Substitutions in a minibinder against a PTS sugar transporter subunit IIA

The surface covered by the binder lay on subunit IIA of a PTS sugar transporter from Eubacteriales. It comprised helical segments, adjoining loops and parts of strands, with both hydrocarbon and polar side chains. The structures and all effects on binding described here were computed, not measured.

Target sequence: MMDIASVLKKDRIILDLDAKDKNEALAKLTDLLFESGALNDKDAFLGDVLSREEISTTGIGNGIAIPHGKSLSVKETTVAIGRLKNETEWESVDGKPVKLVVLLAVNEADKTGVHVKLLSNMARKLASEENCKRLLDAKDADEIIKIFGE

Starting binder: MEIDLENFLREFAEAFIKEIRKWERQNGRPINPKDFEKLFTEFVREYREENGDLSEEEFRALAIIFAMVFVV

Structure prediction before any mutation:
């Protein structure tokens, strides 16, 4: 069973990410994915992410956003997590700013089954307001991974 | 958080993705956000008719899936 903990890597988690706005946050998380070997073409992936942001609301409430890109540039489906140094304006279902960004990078060749398992796991973990508070308060990347693996 | 919730979400997401692909075949075009919202709303309604009420946590999880417009 694929879950977010199984695709999560410490070198793709950054706490206190310094970004002045949503686009900078997404660009820096894309750089993190590229530098850690997840992407063949960071500009193509970021372009896809930004295009999707123009037509959808990715803030899910409780200070969390789950932006995503699906691209041939993604080697294997994975995630980058950034906790922002400052709350950032972000289209959210509760109308509030975002502080934790879970950027989902989807390999375009992956079959629907792979995406569904990861999506379901993420939704389960993030549906809990308690888990959201714990993620926002986590001290380090190891704690982030522990929470998602529970 | 019980294993039952995760299984529910996985099965729901798998079934809903199949409905999206069916819709696209029938309509000859990719689904857009408005059609996605209508399809999702109807799918949830039908699911409740067949399976009963959803818990508050289940509703929140489905709202998260909806908000993540496309992994599909």
């Amino acid at each position: 069973m694929m879950d977010i903990a199984s695709v999560l890597k410490k070198d793709r988690i950054i706490l206190d990410l310094d970004a002045k706005d949503k686009n900078e946050a997404l660009a820096k998380l894309t750089d993190l994915l590229f530098e850690s070997g997840a992407l063949n073409d960071k500009d193509a992936f970021l372009g896809d992410v930004l295009s999707r942001e123009e037509i959808s609301t990715t803030g899910i409430g409780n200070g969390i956003a789950i932006p995503h890109g699906k691209s041939l540039s993604v080697k294997e489906t994975t995630v980058a997590i950034g906790r922002l140094k400052n709350e950032t304006e972000w289209e959210s279902v509760d109308g509030k700013p975002v502080k934790l960004v879970v950027l989902l990078a989807v390999n375009e060749a992956d079959k629907t089954g792979v995406h569904v398992k990861l999506l379901s796991n993420m939704a389960r973990k993030l549906a809990s307001e308690e888990n959201c508070k714990r993620l926002l308060d986590a001290k380090d990347a190891d704690e982030i991974i522990k929470i998602f693996g529970e | 958080m019980e294993i039952d919730l995760e299984n529910f979400l996985r099965e729901f997401a798998e079934a809903f993705i199949k409905e999206i692909r069916k819709w696209e075949r029938q309509n000859g075009r990719p689904i857009n956000p408005k059609d996605f919202e209508k399809l999702f709303t109807e799918f949830v309604r039908e699911y409740r008719e067949e399976n009963g009420d959803l818990s508050e946590e289940e509703f929140r999880a489905l709202a998260i899936i909806f908000a993540m417009v496309f992994v599909v």

The starting design, with three helices in 72 residues, was the first incumbent, the best design so far, on which each step was made and against which it was judged. It could not be placed reliably on the target, so its residues had no dependable contacts. Substitutions always refer to the binder.

The first step made R60L and I64F in the third helix, removing a charge and adding an aromatic ring. Predicted binding was reduced. The variant also lacked a settled position, which left the cause unknown.

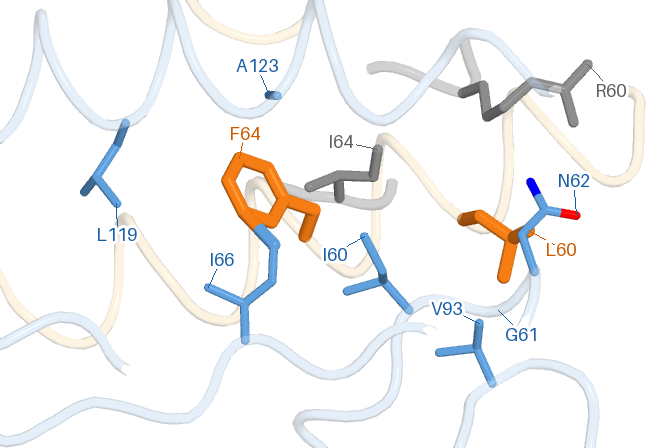
R60L and I64F near target Ile60, Ile66 and Ala123, with old side chains gray, new ones orange and target residues blue. Dashes in these pictures mark polar contacts in a single prediction; the text goes by what most predictions agree on, which may be fewer bonds.

Step 2 combined A13L in the first helix with M68R and F70W in the third. The result was a poorer predicted binder. All three side chains had grown, but no contacts could be assigned to them.

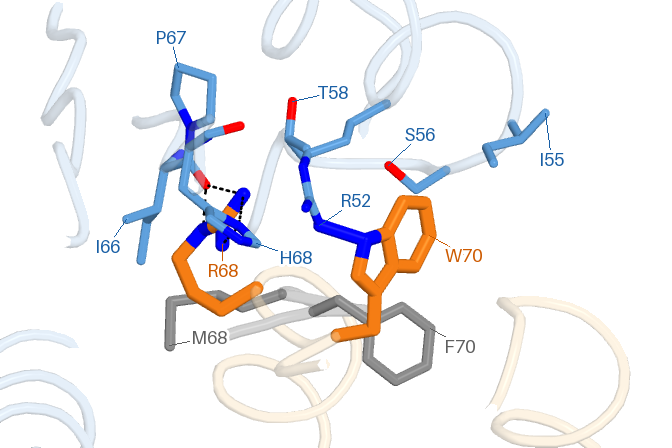
M68R and F70W near target Arg52, Ile66 and His68.

In step 3, E2K reversed a charge near the amino terminus and R60A removed one from the third helix. The pair was computed to be unfavorable, for no structurally evident reason.

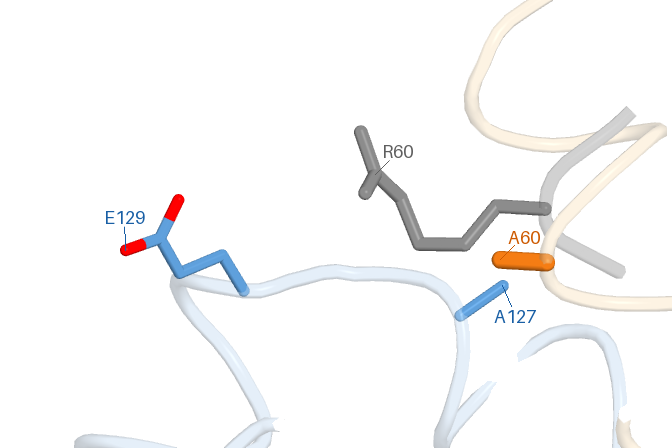
R60A near target Ala127 and Glu129.

Step 4 introduced aromatic rings through E2F and R21F and shortened a first-helix acid through E6D. This design was inferior by the score, and its placement remained uncertain.

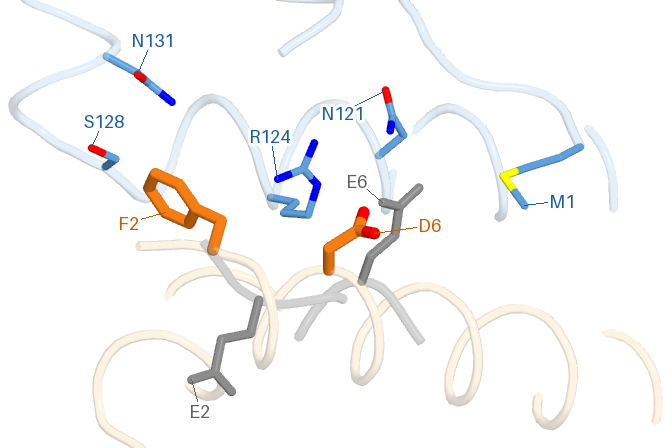
E6D and E2F near target Asn121, Arg124 and Ser128.

E6M and A13F made the first helix more hydrophobic in step 5, while A61S added a hydroxyl to the third. The variant was expected to be a weaker binder. The extra nonpolar surface found no reliable partner.

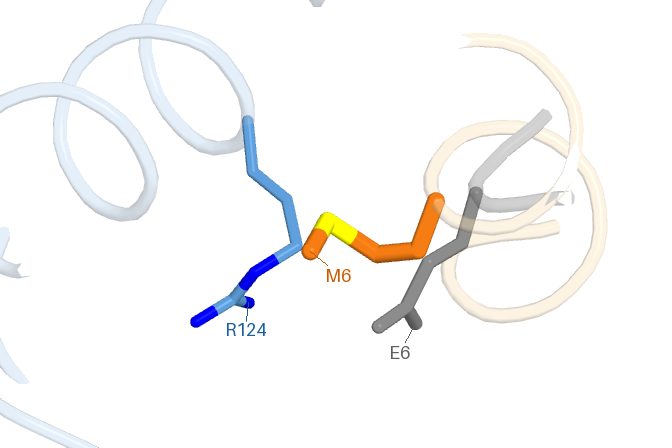
E6M near target Arg124, with the old binder superimposed on the new pose.

Step 6 altered the third helix with I64N, an amide in place of branched hydrocarbon, and F70L, an aliphatic chain in place of a ring. Predicted binding was reduced, and there was no trustworthy interface to show why.

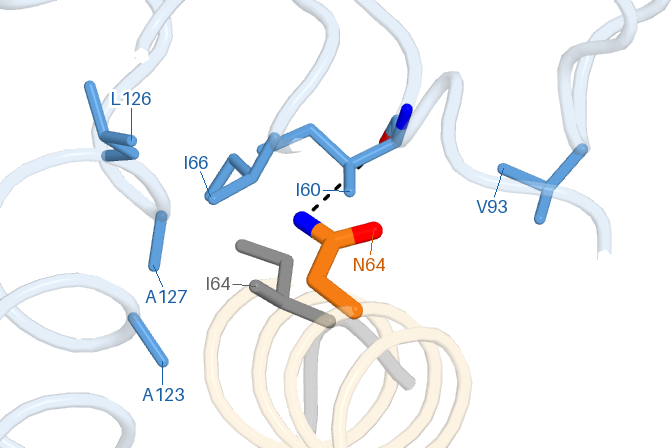
I64N near target Ile60, Ala123 and Leu126.

Step 7 brought together R10L in the first helix and I64M and V71T in the third. The set was computed to be unfavorable, although the effects of its members could not be separated.

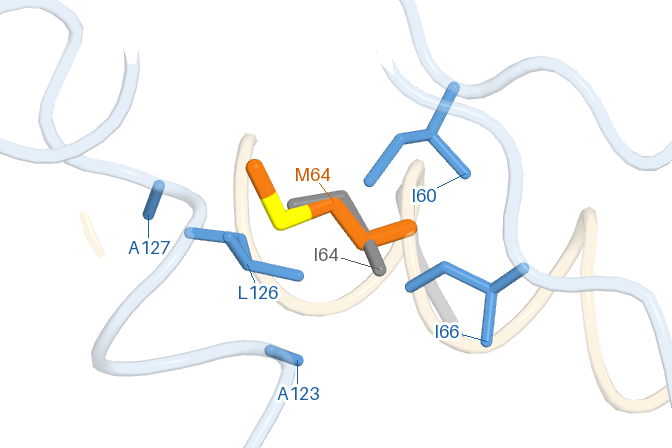
I64M near target Ile60, Ile66 and Leu126.

In step 8, I31V removed a single methyl group from the loop before the second helix. Predicted binding was essentially unchanged, and the incumbent stayed. Val31 had no persistent contact with the target, which may explain the indifference.

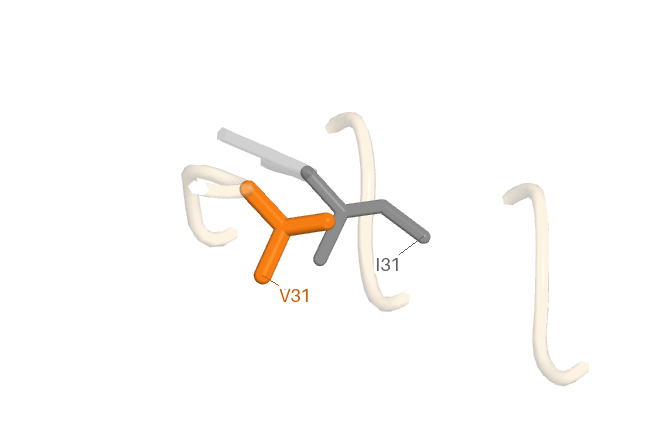
I31V, with no target residue close enough to be drawn.

Step 9 trimmed hydrophobic side chains at the amino terminus and in the first and third helices with M1A, L9V and I65A. The design was about level by the score and was not retained. A tie between two uncertainly placed designs said little about these positions.

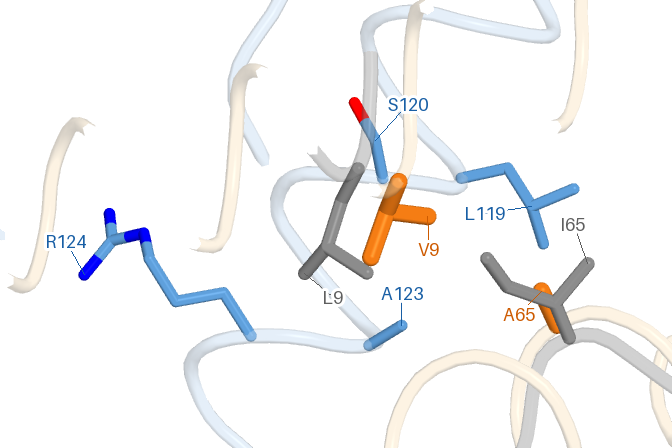
L9V and I65A near target Leu119, Ser120, Ala123 and Arg124.

L9Q and M68Y put polar groups on the first and third helices in step 10. They gave a poorer predicted binder, again without interpretable contacts.

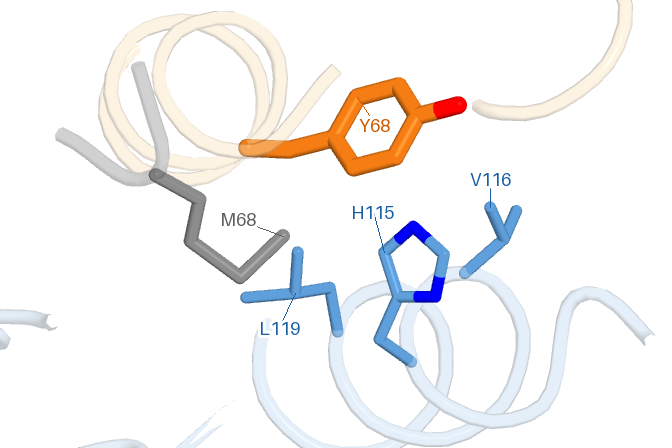
M68Y near target His115, Val116 and Leu119, with the old binder superimposed on the new pose.

Step 11 enlarged one residue of the third helix, A61I. The substitution was computed to be unfavorable. Crowding by the branched side chain was a possible cause, but the structure was too uncertain to establish it.

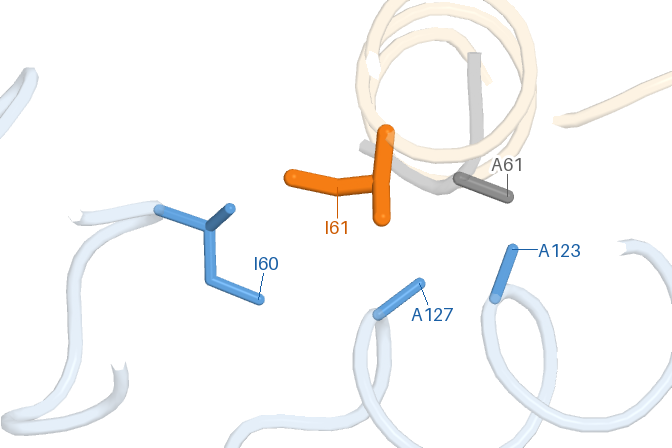
A61I near target Ile60, Ala123 and Ala127.

Step 12 made F70L alone, replacing a phenylalanine that had no defined partner. The variant was superior by the score and became the incumbent. An interface could now be read, with the binder's first and third helices against the target helix bearing Leu119 and Ala123. Leu70 itself only grazed target Arg52, so the gain may have come from removing an awkward ring. Since F70L had also been present in step 6, I64N was probably the liability there.

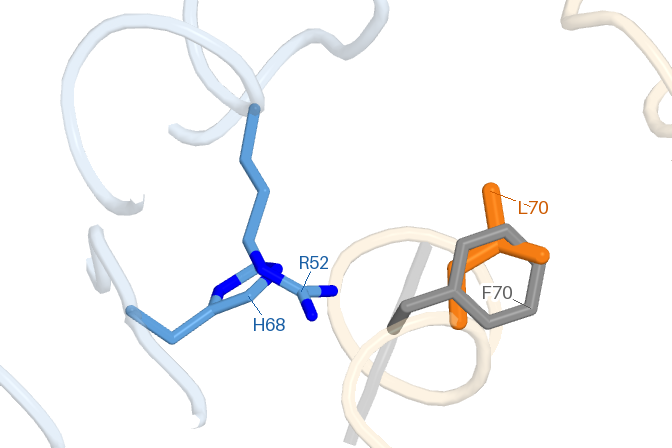
F70L near target Arg52 and His68.

Step 13 made L9V, E14D and M68H. Binder Leu9 had rested on target Ser120, Ala123 and Arg124, Glu14 on Val116, and Met68 on Ile66, His68, Leu104, Leu119 and Met122. Predicted binding was reduced, and the defined placement was lost. A polar imidazole probably suited that largely hydrophobic pocket less well than flexible methionine, though shortening the other two side chains may have contributed.

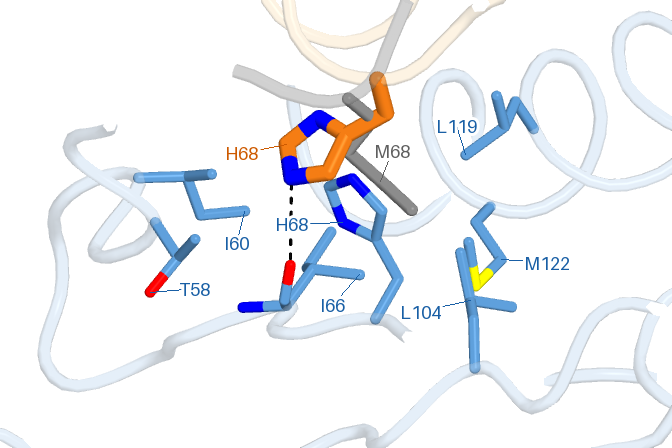
M68H near target Ile66, His68, Leu104, Leu119 and Met122.

Step 14 combined L5D, L9Y and I65V. Binder Leu5 had lain against target Arg124, next to Leu9 on Ser120, Ala123 and Arg124, while Ile65 touched Leu119 and Ala123. The variant was expected to be a much weaker binder. No dependable contacts remained. Introducing a charge, a bulky ring and a shorter side chain together plausibly spoiled the close fit along the target helix.

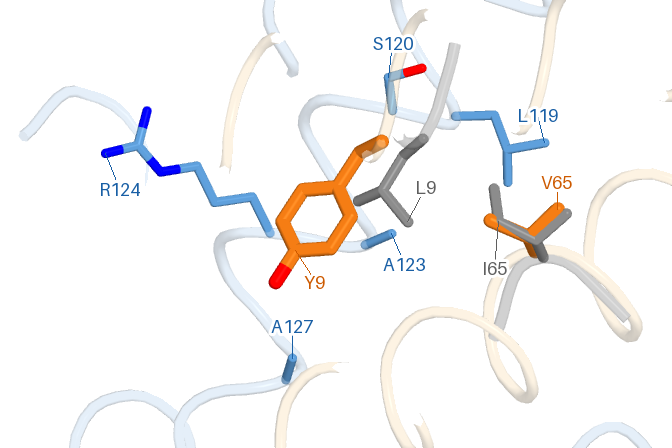
L9Y and I65V near target Leu119, Ser120, Ala123 and Arg124.

In step 15 the substitutions were R10L, E57W and L70Y. Binder Arg10 had contacted target Val116 and Lys117 and made a backbone hydrogen bond with Ser120; Glu57 had touched Ala127, and Leu70 had brushed Arg52. The combination was inferior by the score, and its position became uncertain. Restoring a ring at position 70 may have undone the earlier gain, but either other substitution could have been responsible.

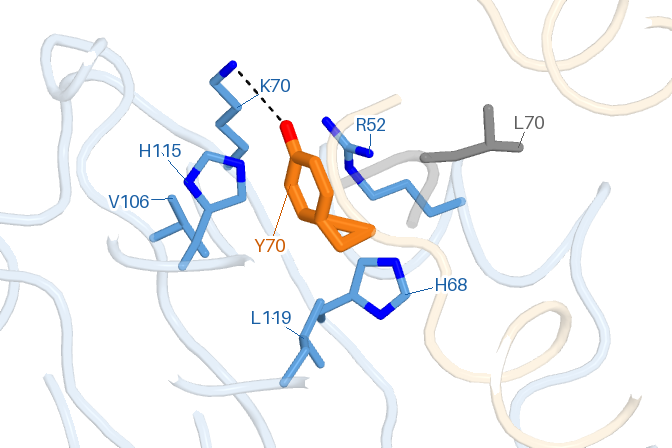
L70Y near target Arg52, His68 and Lys70.

Step 16 paired I65L with A67I in the third helix. Binder Ile65 had packed against target Leu119 and Ala123, whereas Ala67 scarcely reached Thr57 and His68. Predicted binding was greatly improved, and this design became the incumbent. Leu65 kept only the Leu119 contact, but Ile67 lay against target Thr58 and Ile60 and formed a backbone hydrogen bond with His68. Binder Ala13 gained contact with target Val116, and Met68 replaced Ala61 against Ala123. The larger side chain at position 67 probably covered nonpolar loop surface beyond the reach of alanine, although neither substitution was tested alone.

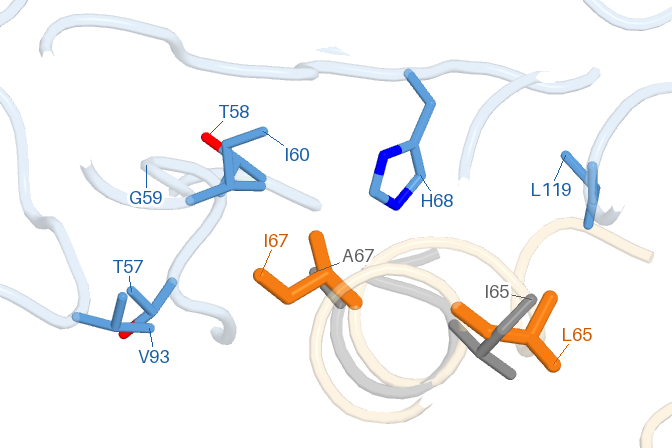
A67I and I65L near target Thr58, Ile60, His68 and Leu119.

Step 17 made D4R in the first helix, I31V in the loop and F40S in the second helix. None of the old residues had touched the target consistently. The variant was a better predicted binder and was carried forward whole. The new residues also stayed clear of the interface, yet binder Ile67 gained a backbone hydrogen bond with target Arg52, and Val71 reached Leu119, while Met68 left Ala123. The effect was presumably indirect, through the seating of the helices, and the contacts did not identify its source.

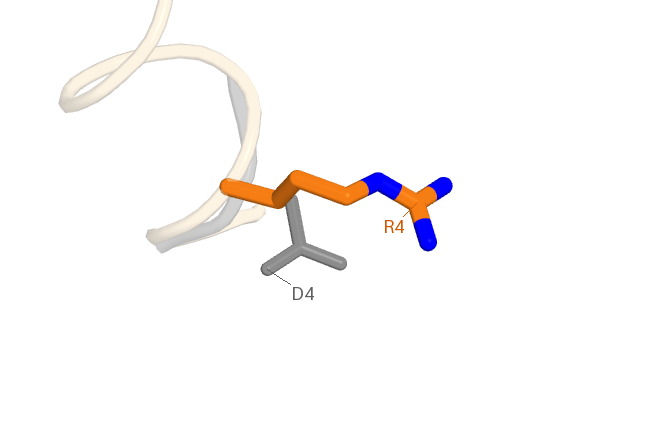
D4R, with no target residue close enough to be drawn.

Step 18 combined P33A in the second helix with V71A and V72L at the carboxyl terminus. Binder Pro33 had rested on target Ile55, and Val71 on His68, Gly69, Lys70, Val106 and Leu119. Val72 had touched Thr112, His115 and Leu119 and made a backbone hydrogen bond with Lys70. The set was computed to be unfavorable. Ala33 only skimmed Ile55, Ala71 retained just His68, and Leu72 traded Thr112 for Val116. The backbone hydrogen bond with target Arg52 passed from binder Ile67 to Leu70, and Met68 regained Ala123. Packing lost by the two alanines was the likeliest cost.

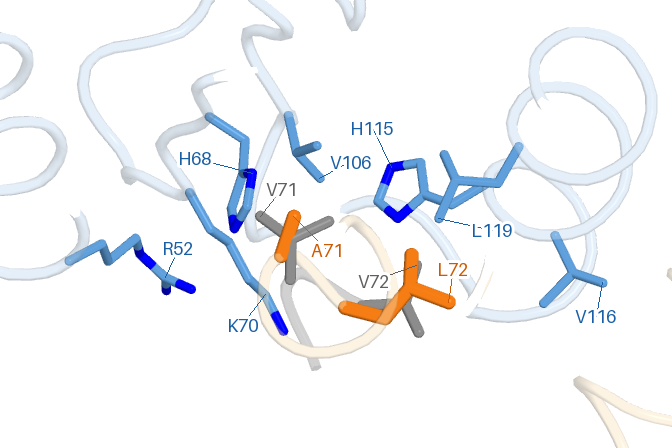
V71A and V72L near target His68, Lys70, Val106, His115 and Leu119.

The best design was that of step 17, carrying D4R, I31V, F40S, I65L, A67I and F70L. It had a confidently modelled interface and was expected to be a far stronger binder than the start.

Final binder: MEIRLENFLREFAEAFIKEIRKWERQNGRPVNPKDFEKLSTEFVREYREENGDLSEEEFRALAILFIMVLVV

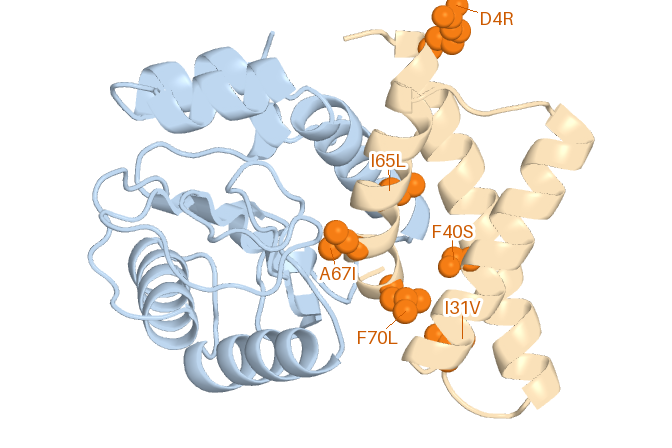
The final complex, with the target pale blue, the binder pale orange and side chains that differ from the start as orange spheres.

The predictions favored an aliphatic face on the binder's third helix. Ile64 covered target Ile60, Ala123, Leu126 and Ala127; Leu65 met Leu119; Ile67 lay on Thr58 and Ile60; and Met68 reached Ile66, Leu119 and Met122. Binder Val71 and Val72 continued this packing toward target Val106 and His115, with backbone hydrogen bonds to Arg52, His68 and Lys70 securing the region.

On the first helix, the favored design set Leu5 and Leu9 against target Arg124 and Arg10 along Val116 and Ser120. Polar partners lined the margin: binder Glu6 formed a salt bridge with target Arg124 and a hydrogen bond with Asn121, and binder Arg60 bonded to the backbone of Ala127. Binder Pro33 covered target Ile55.

The predictions preferred leucine to an aromatic ring at binder position 70 and, in the starting design, alanine to isoleucine at 61. They also argued against polar residues at 64 and 68, rings or polar groups at 9, and trimming 33 and 71, though that evidence came from combined substitutions.